# Nanobody design against chloroplastic Protease Do-like 8

Target, chloroplastic Protease Do-like 8 from Mesangiospermae: MSYACQVVRAGLNIEIAPDLIANQLNVRNGALILQVPGNSLAAKAGLLPTTRGFAGNIVLGDIIEAVDGKPVRSKADLYKALDNYNIGDEVRLKIRRGNENMELSIALEEKDS

Starting nanobody (VHH): QVQLQESGGGLVQAGGSLRLTCALSERIPNINEDGWFRQPPGKEREFVASLLWGNGGTHYTDSVKGRFTISRDNAENTLYLQMNSLKTEDTAVYYCAARVYDYGGSNLIKYYWGQGTQVTVSS

Computed backbone of the complex, before any changes:
């Protein structure tokens, strides 16, 4: 049988800002969400993307700061925190939304392609 | 059906004040931004002011900074625009707007607009 090179990874099905972009937006801690597909479990759980407002200004999306209590300080931390989970596993995200902190539960999806 | 309804417009002399009110017919649980726009006579609708729900941040077009203040009363489900030191060039139909995430669509931003209220500033 073929080996696990076709291993399907669990993920959030969201686009996270590269560290450079996050730094330019003054996000120095956490993983900034850029995009959330409308048909994703992330959207159903209420995660918010980064958008432009009425004035053309950047409106920051949610910033993931922890996964099941494990701190997330960057994009890389987020992906590492999710490495040991399976598709369908539920994780508890600590997020920052504007000046508020909150927690959301979300089931992980197939990360691939 | 969600509706936005402006009130408080009218005729006022230059230097005067008006407070516009925008009532939302029902709560919209995923609003992320409120706004005011205006359409001067013979011109296109233009941005006036906005208020972010998350951090309460505000933005104003340059011509109204220091004179107009946007605010919200969540308990009354109402958006306000306080307009002071009015000028004849502030004459326009004023529209309130709400920007909402639509989770039923593919990353769609849904906009709700009011019907407009006339503000006329005489010299």
């Amino acid at each position: 049988m073929s080996y696990a090179c076709q291993v399907v990874r669990a993920g959030l099905n969201i686009e996270i800002a590269p560290d450079l972009i996050a730094n330019q937006l003054n996000v120095r801690n956490g993983a900034l969400i850029l995009q959330v597909p409308g048909n994703s479990l992330a959207a159903k759980a209420g995660l918010l993307p980064t958008t432009r407002g009425f004035a053309g200004n950047i409106v920051l999306g949610d910033i993931i700061e922890a996964v099941d209590g494990k701190p997330v300080r960057s994009k890389a931390d987020l992906y590492k925190a999710l490495d040991n989970y399976n598709i369908g596993d539920e994780v508890r995200l600590k997020i920052r939304r504007g000046n508020e902190n909150m927690e959301l539960s979300i089931a992980l999806e197939e990360k691939d392609s | 059906q969600v509706q936005l309804q402006e009130s408080g417009g009218g005729l006022v002399q230059a230097g005067g004040s008006l407070r516009l009110t925008c009532a939302l017919s029902e709560r919209i649980p995923n609003i992320n931004e409120d706004g005011w726009f205006r359409q001067p006579p013979g011109k296109e609708r233009e941005f006036v002011a906005s208020l972010l729900w998350g951090n309460g941040g505000t933005h104003y077009t340059d011509s109204v900074k220091g004179r107009f203040t946007i605010s919200r009363d969540n308990a009354e489900n109402t958006l306000y625009l306080q307009m002071n030191s009015l000028k004849t060039e502030d004459t326009a139909v004023y529209y309130c707007a709400a920007r909402v995430y639509d989770y039923g669509g593919s990353n769609l931003i849904k906009y709700y607009w009011g019907q407009g209220t006339q503000v006329t500033v005489s010299s």

The site runs from target Val36 to Val59 and includes a short helix around Ala43, a loop from Gly46 to Pro49, and a loop bearing Phe54. The binder surrounds target Phe54 with framework and CDR side chains, while CDR3 reaches toward the helix. Numbering is sequential along each chain and follows no antibody scheme. All structures and binding effects here are computed, not measured.

## The Phe54 pocket and its rim

The first design, p.Asp34Thr/p.Tyr111Met, leaves predicted affinity about level. Binder position 34 in CDR1 only grazes target Phe54 with either side chain. In CDR3, methionine rests against that ring as tyrosine does, suggesting that this contact need not be aromatic.

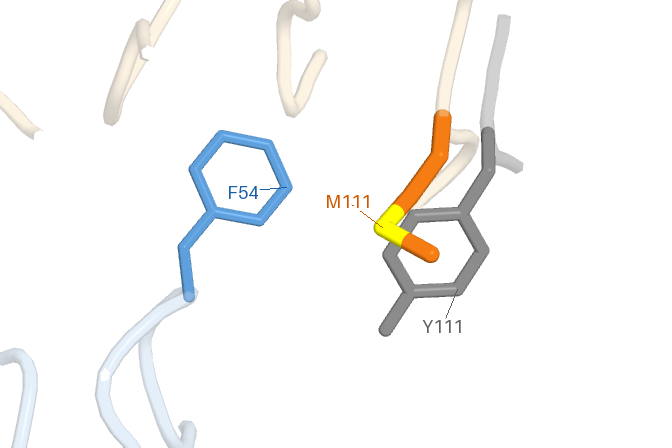
The p.Tyr111Met replacement beside target Phe54, with the old side chain gray, the new one orange and the target blue. The close-ups each come from a single predicted structure, whose polar contacts are dashed; some don't hold up in repeat predictions, and the text doesn't count them.

With p.Gly54Ser/p.His59Ile/p.Arg99Asp, the modelled interaction is about as strong as at the start. In CDR2, binder Ser54 stays peripheral, and Ile59 keeps target Asn57 but loses Ala55. Binder Asp99 gives up arginine's hydrogen bonds to target Thr51 and the Arg52 backbone, so these appear dispensable here or are offset.

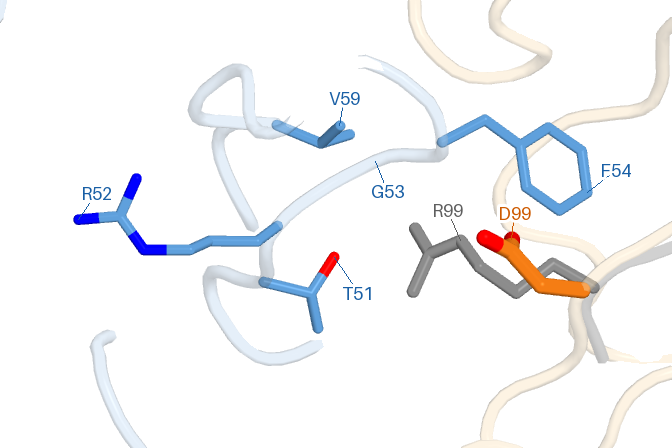
The p.Arg99Asp replacement with target Thr51, Arg52, Gly53 and Phe54.

The pair p.Glu33Lys/p.Tyr111Phe brings a large predicted loss, and the binder cannot be placed reliably. Binder Glu33 normally hydrogen-bonds to the target Phe54 backbone, and lysine cannot stand in as an acceptor. That is a plausible cause, though removal of the binder Tyr111 hydroxyl is not tested separately.

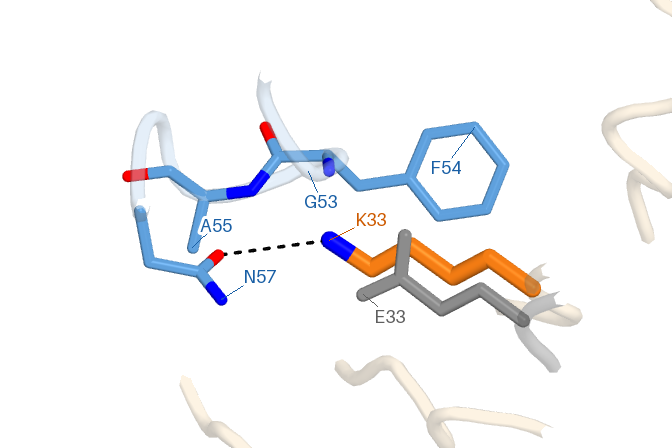
The p.Glu33Lys replacement near target Gly53, Phe54, Ala55 and Asn57.

On its own, p.Arg99Leu makes little difference by the score. Leucine keeps contact with target Phe54 but cannot form arginine's hydrogen bonds. Binder Leu108 now meets target Val36 and Pro49, and binder Ile109 meets target Thr51, which may compensate. The starting nanobody remains the best design so far.

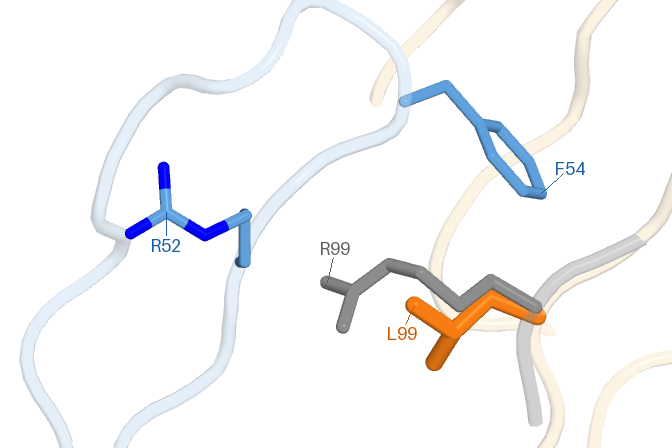
The p.Arg99Leu replacement by target Arg52 and Phe54, with the old binder laid onto the new pose.

## The helix and neighbouring loops

Combining p.Arg99Leu/p.Tyr103Leu/p.Asn107Gly is predicted to diminish binding sharply, and no dependable pose emerges. In the starting design, binder Tyr103 lies against target Ala43, Gly46 and Leu48, while binder Asn107 hydrogen-bonds to the target Val36 backbone. Since Leu99 alone is tolerated, the other replacements or the combination probably unsettle CDR3.

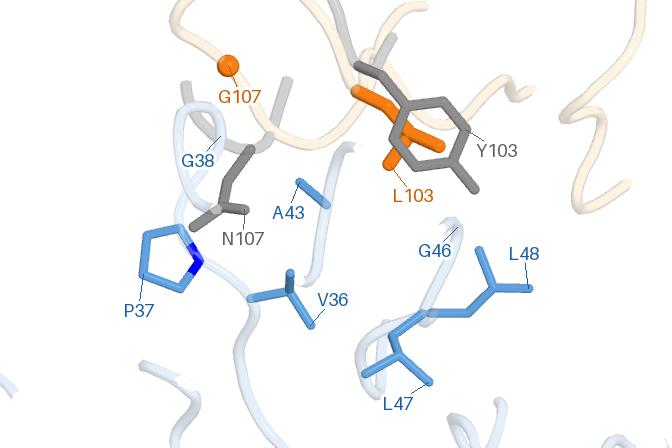
The p.Tyr103Leu/p.Asn107Gly replacements with target Val36, Pro37, Ala43, Gly46 and Leu48.

With p.Ala98Leu/p.Tyr103Pro, predicted affinity rises. Binder position 98 still only skims target Phe54, and Pro103 retains just target Gly46 from tyrosine's contacts. Binder Leu108, however, settles against target Val36, Ala43 and Pro49, even as binder Arg99 loses its bond to target Arg52. Proline restricts the backbone, so a reshaped CDR3 may explain the result, but neither replacement is isolated. Both are carried forward.

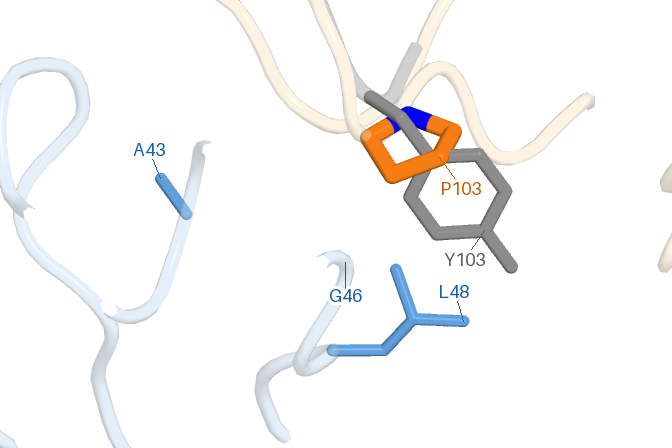
The p.Tyr103Pro replacement by target Ala43, Gly46 and Leu48, with the old binder laid onto the new pose.

The design p.Leu108Ile/p.Tyr111Ala is roughly equal by the score to the best design so far and is not kept. Binder Ile108 holds target Val36 and Pro49 but not Ala43. Binder Ala111 has no lasting target contact, which suggests that the tyrosine's contact with target Phe54 adds little.

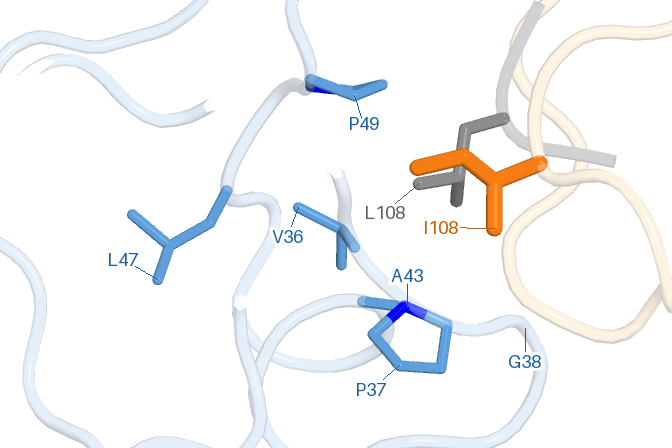
The p.Leu108Ile replacement among target Val36, Ala43 and Pro49.

The CDR1 replacement p.Asn32Leu is predicted to boost binding. Asparagine hardly reaches target Val59, whereas leucine sits against target Leu48, a nonpolar pairing that plausibly shields both side chains from water. Binder Tyr101 also gains a hydrogen bond to the target Leu47 backbone, and binder Pro103 shifts from target Gly46 to Ala43. Leu32 joins the best design so far.

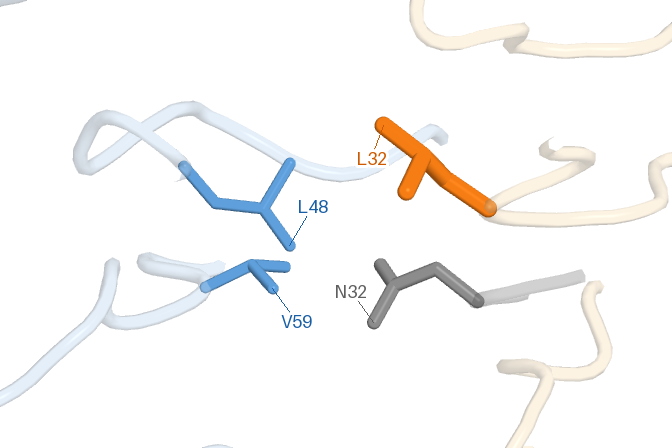
The p.Asn32Leu replacement with target Leu48 and Val59.

Under p.Leu98Ala/p.Tyr101Trp/p.Gly104Arg, the modelled interaction gets weaker. Binder Trp101 covers target Ala43, Gly46 and Leu48 but lacks tyrosine's hydrogen bonds to the Ala43 and Leu47 backbone. Binder positions 98 and 104 make only glancing contact, so the missing hydroxyl is the likeliest cause, although undoing Leu98 could also matter.

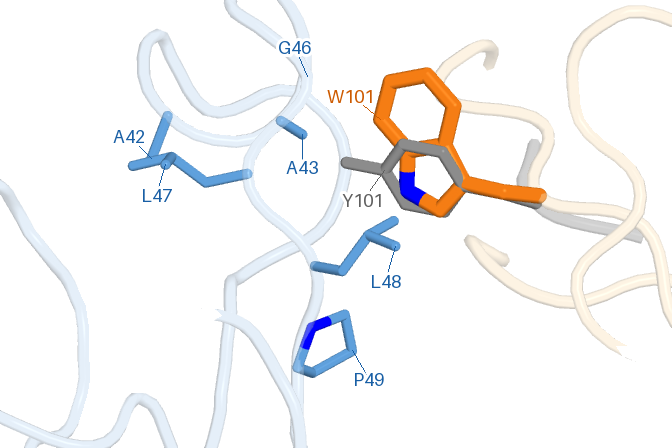
The p.Tyr101Trp replacement beside target Ala43, Gly46, Leu47 and Leu48.

The design p.Glu33Tyr/p.His59Tyr/p.Tyr101Arg is far inferior by the score, and its placement on the target is uncertain. It replaces binder Glu33 and Tyr101, which both bond to target backbone, and enlarges binder residue 59 beside target Ala55. Losing those anchors together may be responsible, but the effects cannot be separated.

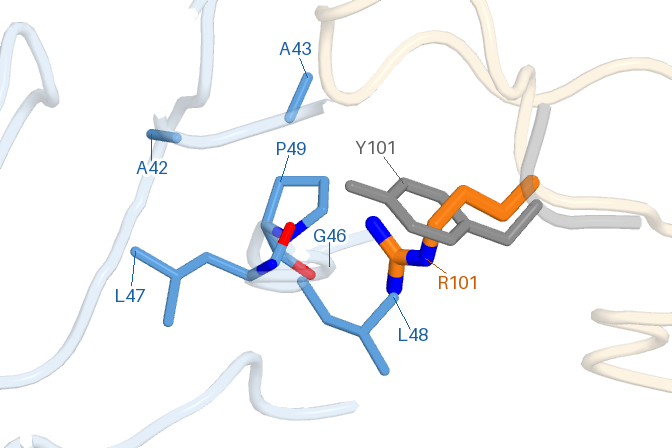
The p.Tyr101Arg replacement near target Ala43, Gly46, Leu47 and Leu48, with the variant laid onto the earlier design's pose.

The combination p.Trp53Ala/p.Gly104Arg/p.Leu108Val yields a predicted gain. Binder position 53 has no persistent target contact before or after, and position 104 only brushes target Asn39. The smaller Val108 keeps target Pro49 while releasing Val36 and Gly38. Nearby, the binder Gly105 backbone bonds to target Asn39 and binder Ile109 reaches target Pro49, so the loop may be seated better. All three replacements are carried forward, with no way to credit just one.

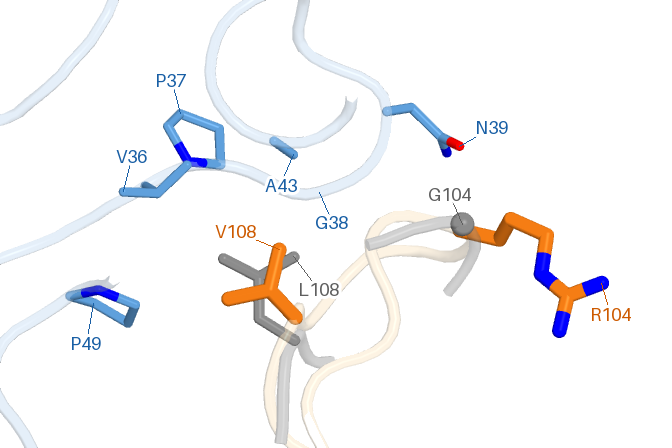
The p.Leu108Val/p.Gly104Arg replacements with target Val36, Gly38, Asn39 and Pro49.

## Around target Phe54, Pro49 and Thr51

Predicted affinity holds steady with p.Asp34Ser, which is not kept. Both binder side chains lie at the very edge of contact with target Phe54, so the charge here seems unimportant.

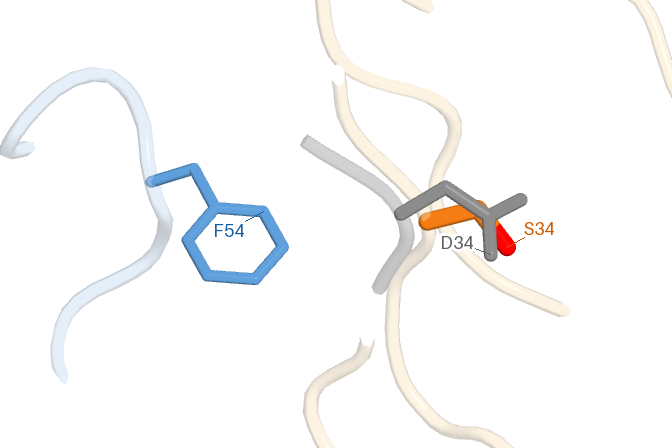
The p.Asp34Ser replacement next to target Phe54.

With p.Ser50Trp in CDR2, predicted affinity falls steeply. Tryptophan touches target Ala55 as well as Phe54, but binder His59 loses target Ala55 and binder Tyr101 loses target Pro49. A new backbone bond between binder Ser106 and target Gly38 does not make up for it. The bulky ring probably crowds the pocket and shifts the binder.

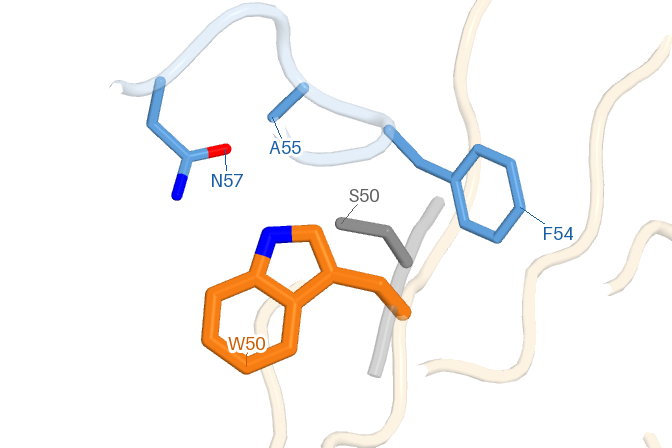
The p.Ser50Trp replacement with target Phe54, Ala55 and Asn57.

The pair p.Ser106Gly/p.Ile109Asp makes the modelled interaction much weaker. Binder Ile109 lies against target Pro49 and Thr51, whereas aspartate scarcely reaches Thr51, and binder Tyr101 loses its bonds to the target backbone. A charge likely suits this patch poorly. Binder Gly106, though marginal to target Gly38 like the serine, may also loosen CDR3.

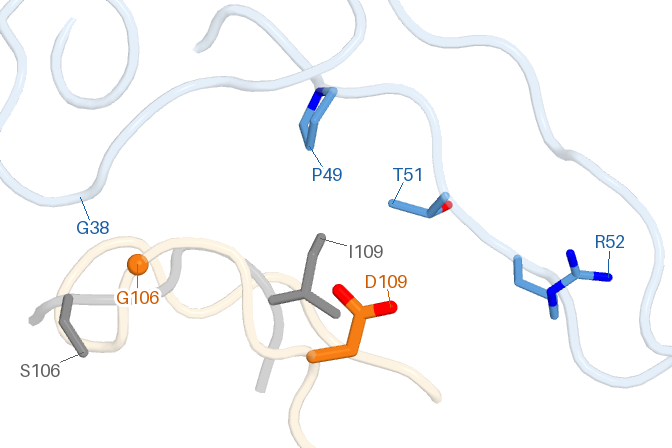
The p.Ile109Asp/p.Ser106Gly replacements near target Gly38, Pro49, Thr51 and Arg52.

For p.Gly35Asp/p.Val108Thr/p.Tyr111Phe, the result is a large predicted loss, with no trustworthy pose to inspect. Binder Asp35 would add bulk and charge near target Phe54, and binder Thr108 would bring a hydroxyl toward nonpolar target Pro49. Binder Phe111 looks milder, since methionine and alanine are tolerated there, but both designs containing it fare badly.

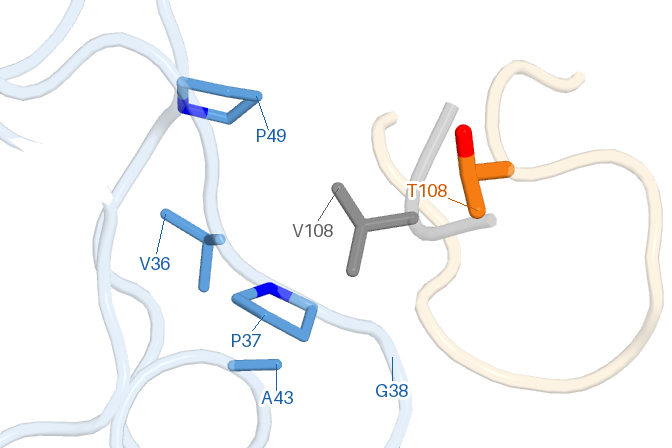
The p.Val108Thr replacement among target Val36, Ala43 and Pro49.

The single replacement p.Glu33Ala is predicted to diminish binding. Alanine still touches target Phe54 but loses the hydrogen bond to its backbone and the contact with target Gly53. This isolates the glutamate's contribution and agrees with the designs carrying lysine or tyrosine there.

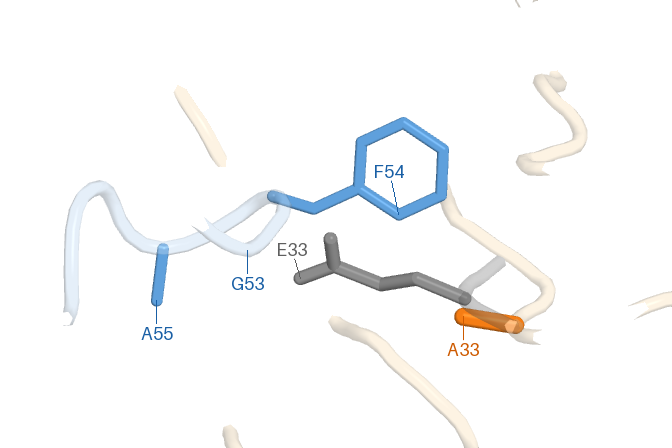
The p.Glu33Ala replacement beside target Gly53, Phe54 and Ala55.

The design p.Arg99Leu/p.Ser106Gly is far inferior by the score. Binder Leu99 stays on target Phe54 without the hydrogen bond to Thr51, while binder Gly106 gains a backbone bond to target Gly38. These contacts do not explain so large a drop. Leu99 is tolerated in the starting nanobody, so either arginine matters more in the altered loop, or Gly106, shared with another large predicted loss, is costly.

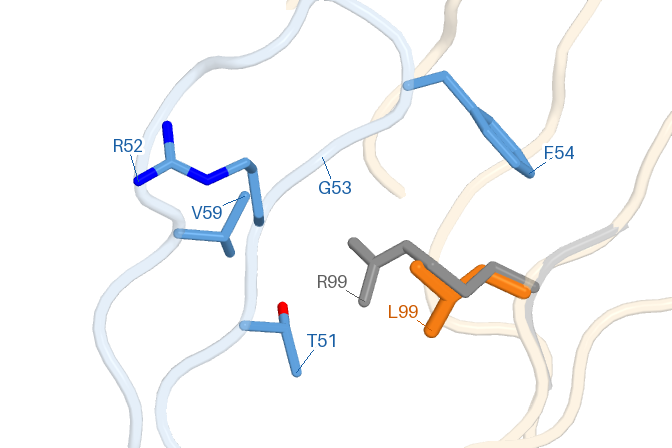
The p.Arg99Leu replacement with target Thr51, Arg52, Gly53 and Phe54.

## The whole interface

The best design overall carries p.Asn32Leu/p.Trp53Ala/p.Ala98Leu/p.Tyr103Pro/p.Gly104Arg/p.Leu108Val. It is far superior to the start by the score, and its interface is predicted with confidence.

Final sequence: QVQLQESGGGLVQAGGSLRLTCALSERIPNILEDGWFRQPPGKEREFVASLLAGNGGTHYTDSVKGRFTISRDNAENTLYLQMNSLKTEDTAVYYCALRVYDPRGSNVIKYYWGQGTQVTVSS

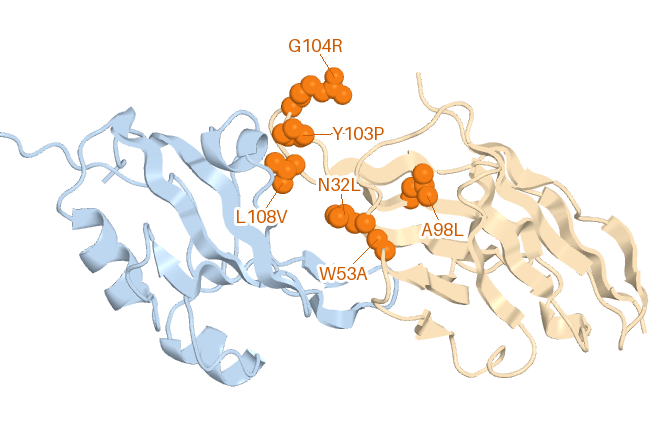
The final complex, with the target pale blue, the binder pale orange and side chains that differ from the start as orange spheres.

The predictions favor a binder that encloses target Phe54 with Phe37, Phe47, Ala97 and a small residue at position 50, while Glu33 bonds to its backbone. Along target Ala43 to Thr51, they favor binder Tyr101 for backbone hydrogen bonds, leucine at binder position 32 against target Leu48, and aliphatic side chains at binder positions 108 and 109 against target Pro49. Binder Pro103 fits beside the helix, though its support comes from a paired replacement. Binder position 34 accepts small polar residues, and position 111 appears not to need a ring.

The predictions argue most directly against bulk at binder position 50 and removal of Glu33. On evidence from combined replacements only, they also disfavor replacing binder Tyr101, aspartate at 35 or 109, threonine at 108 and glycine at 106, and they make Arg99 the safer choice in the final loop.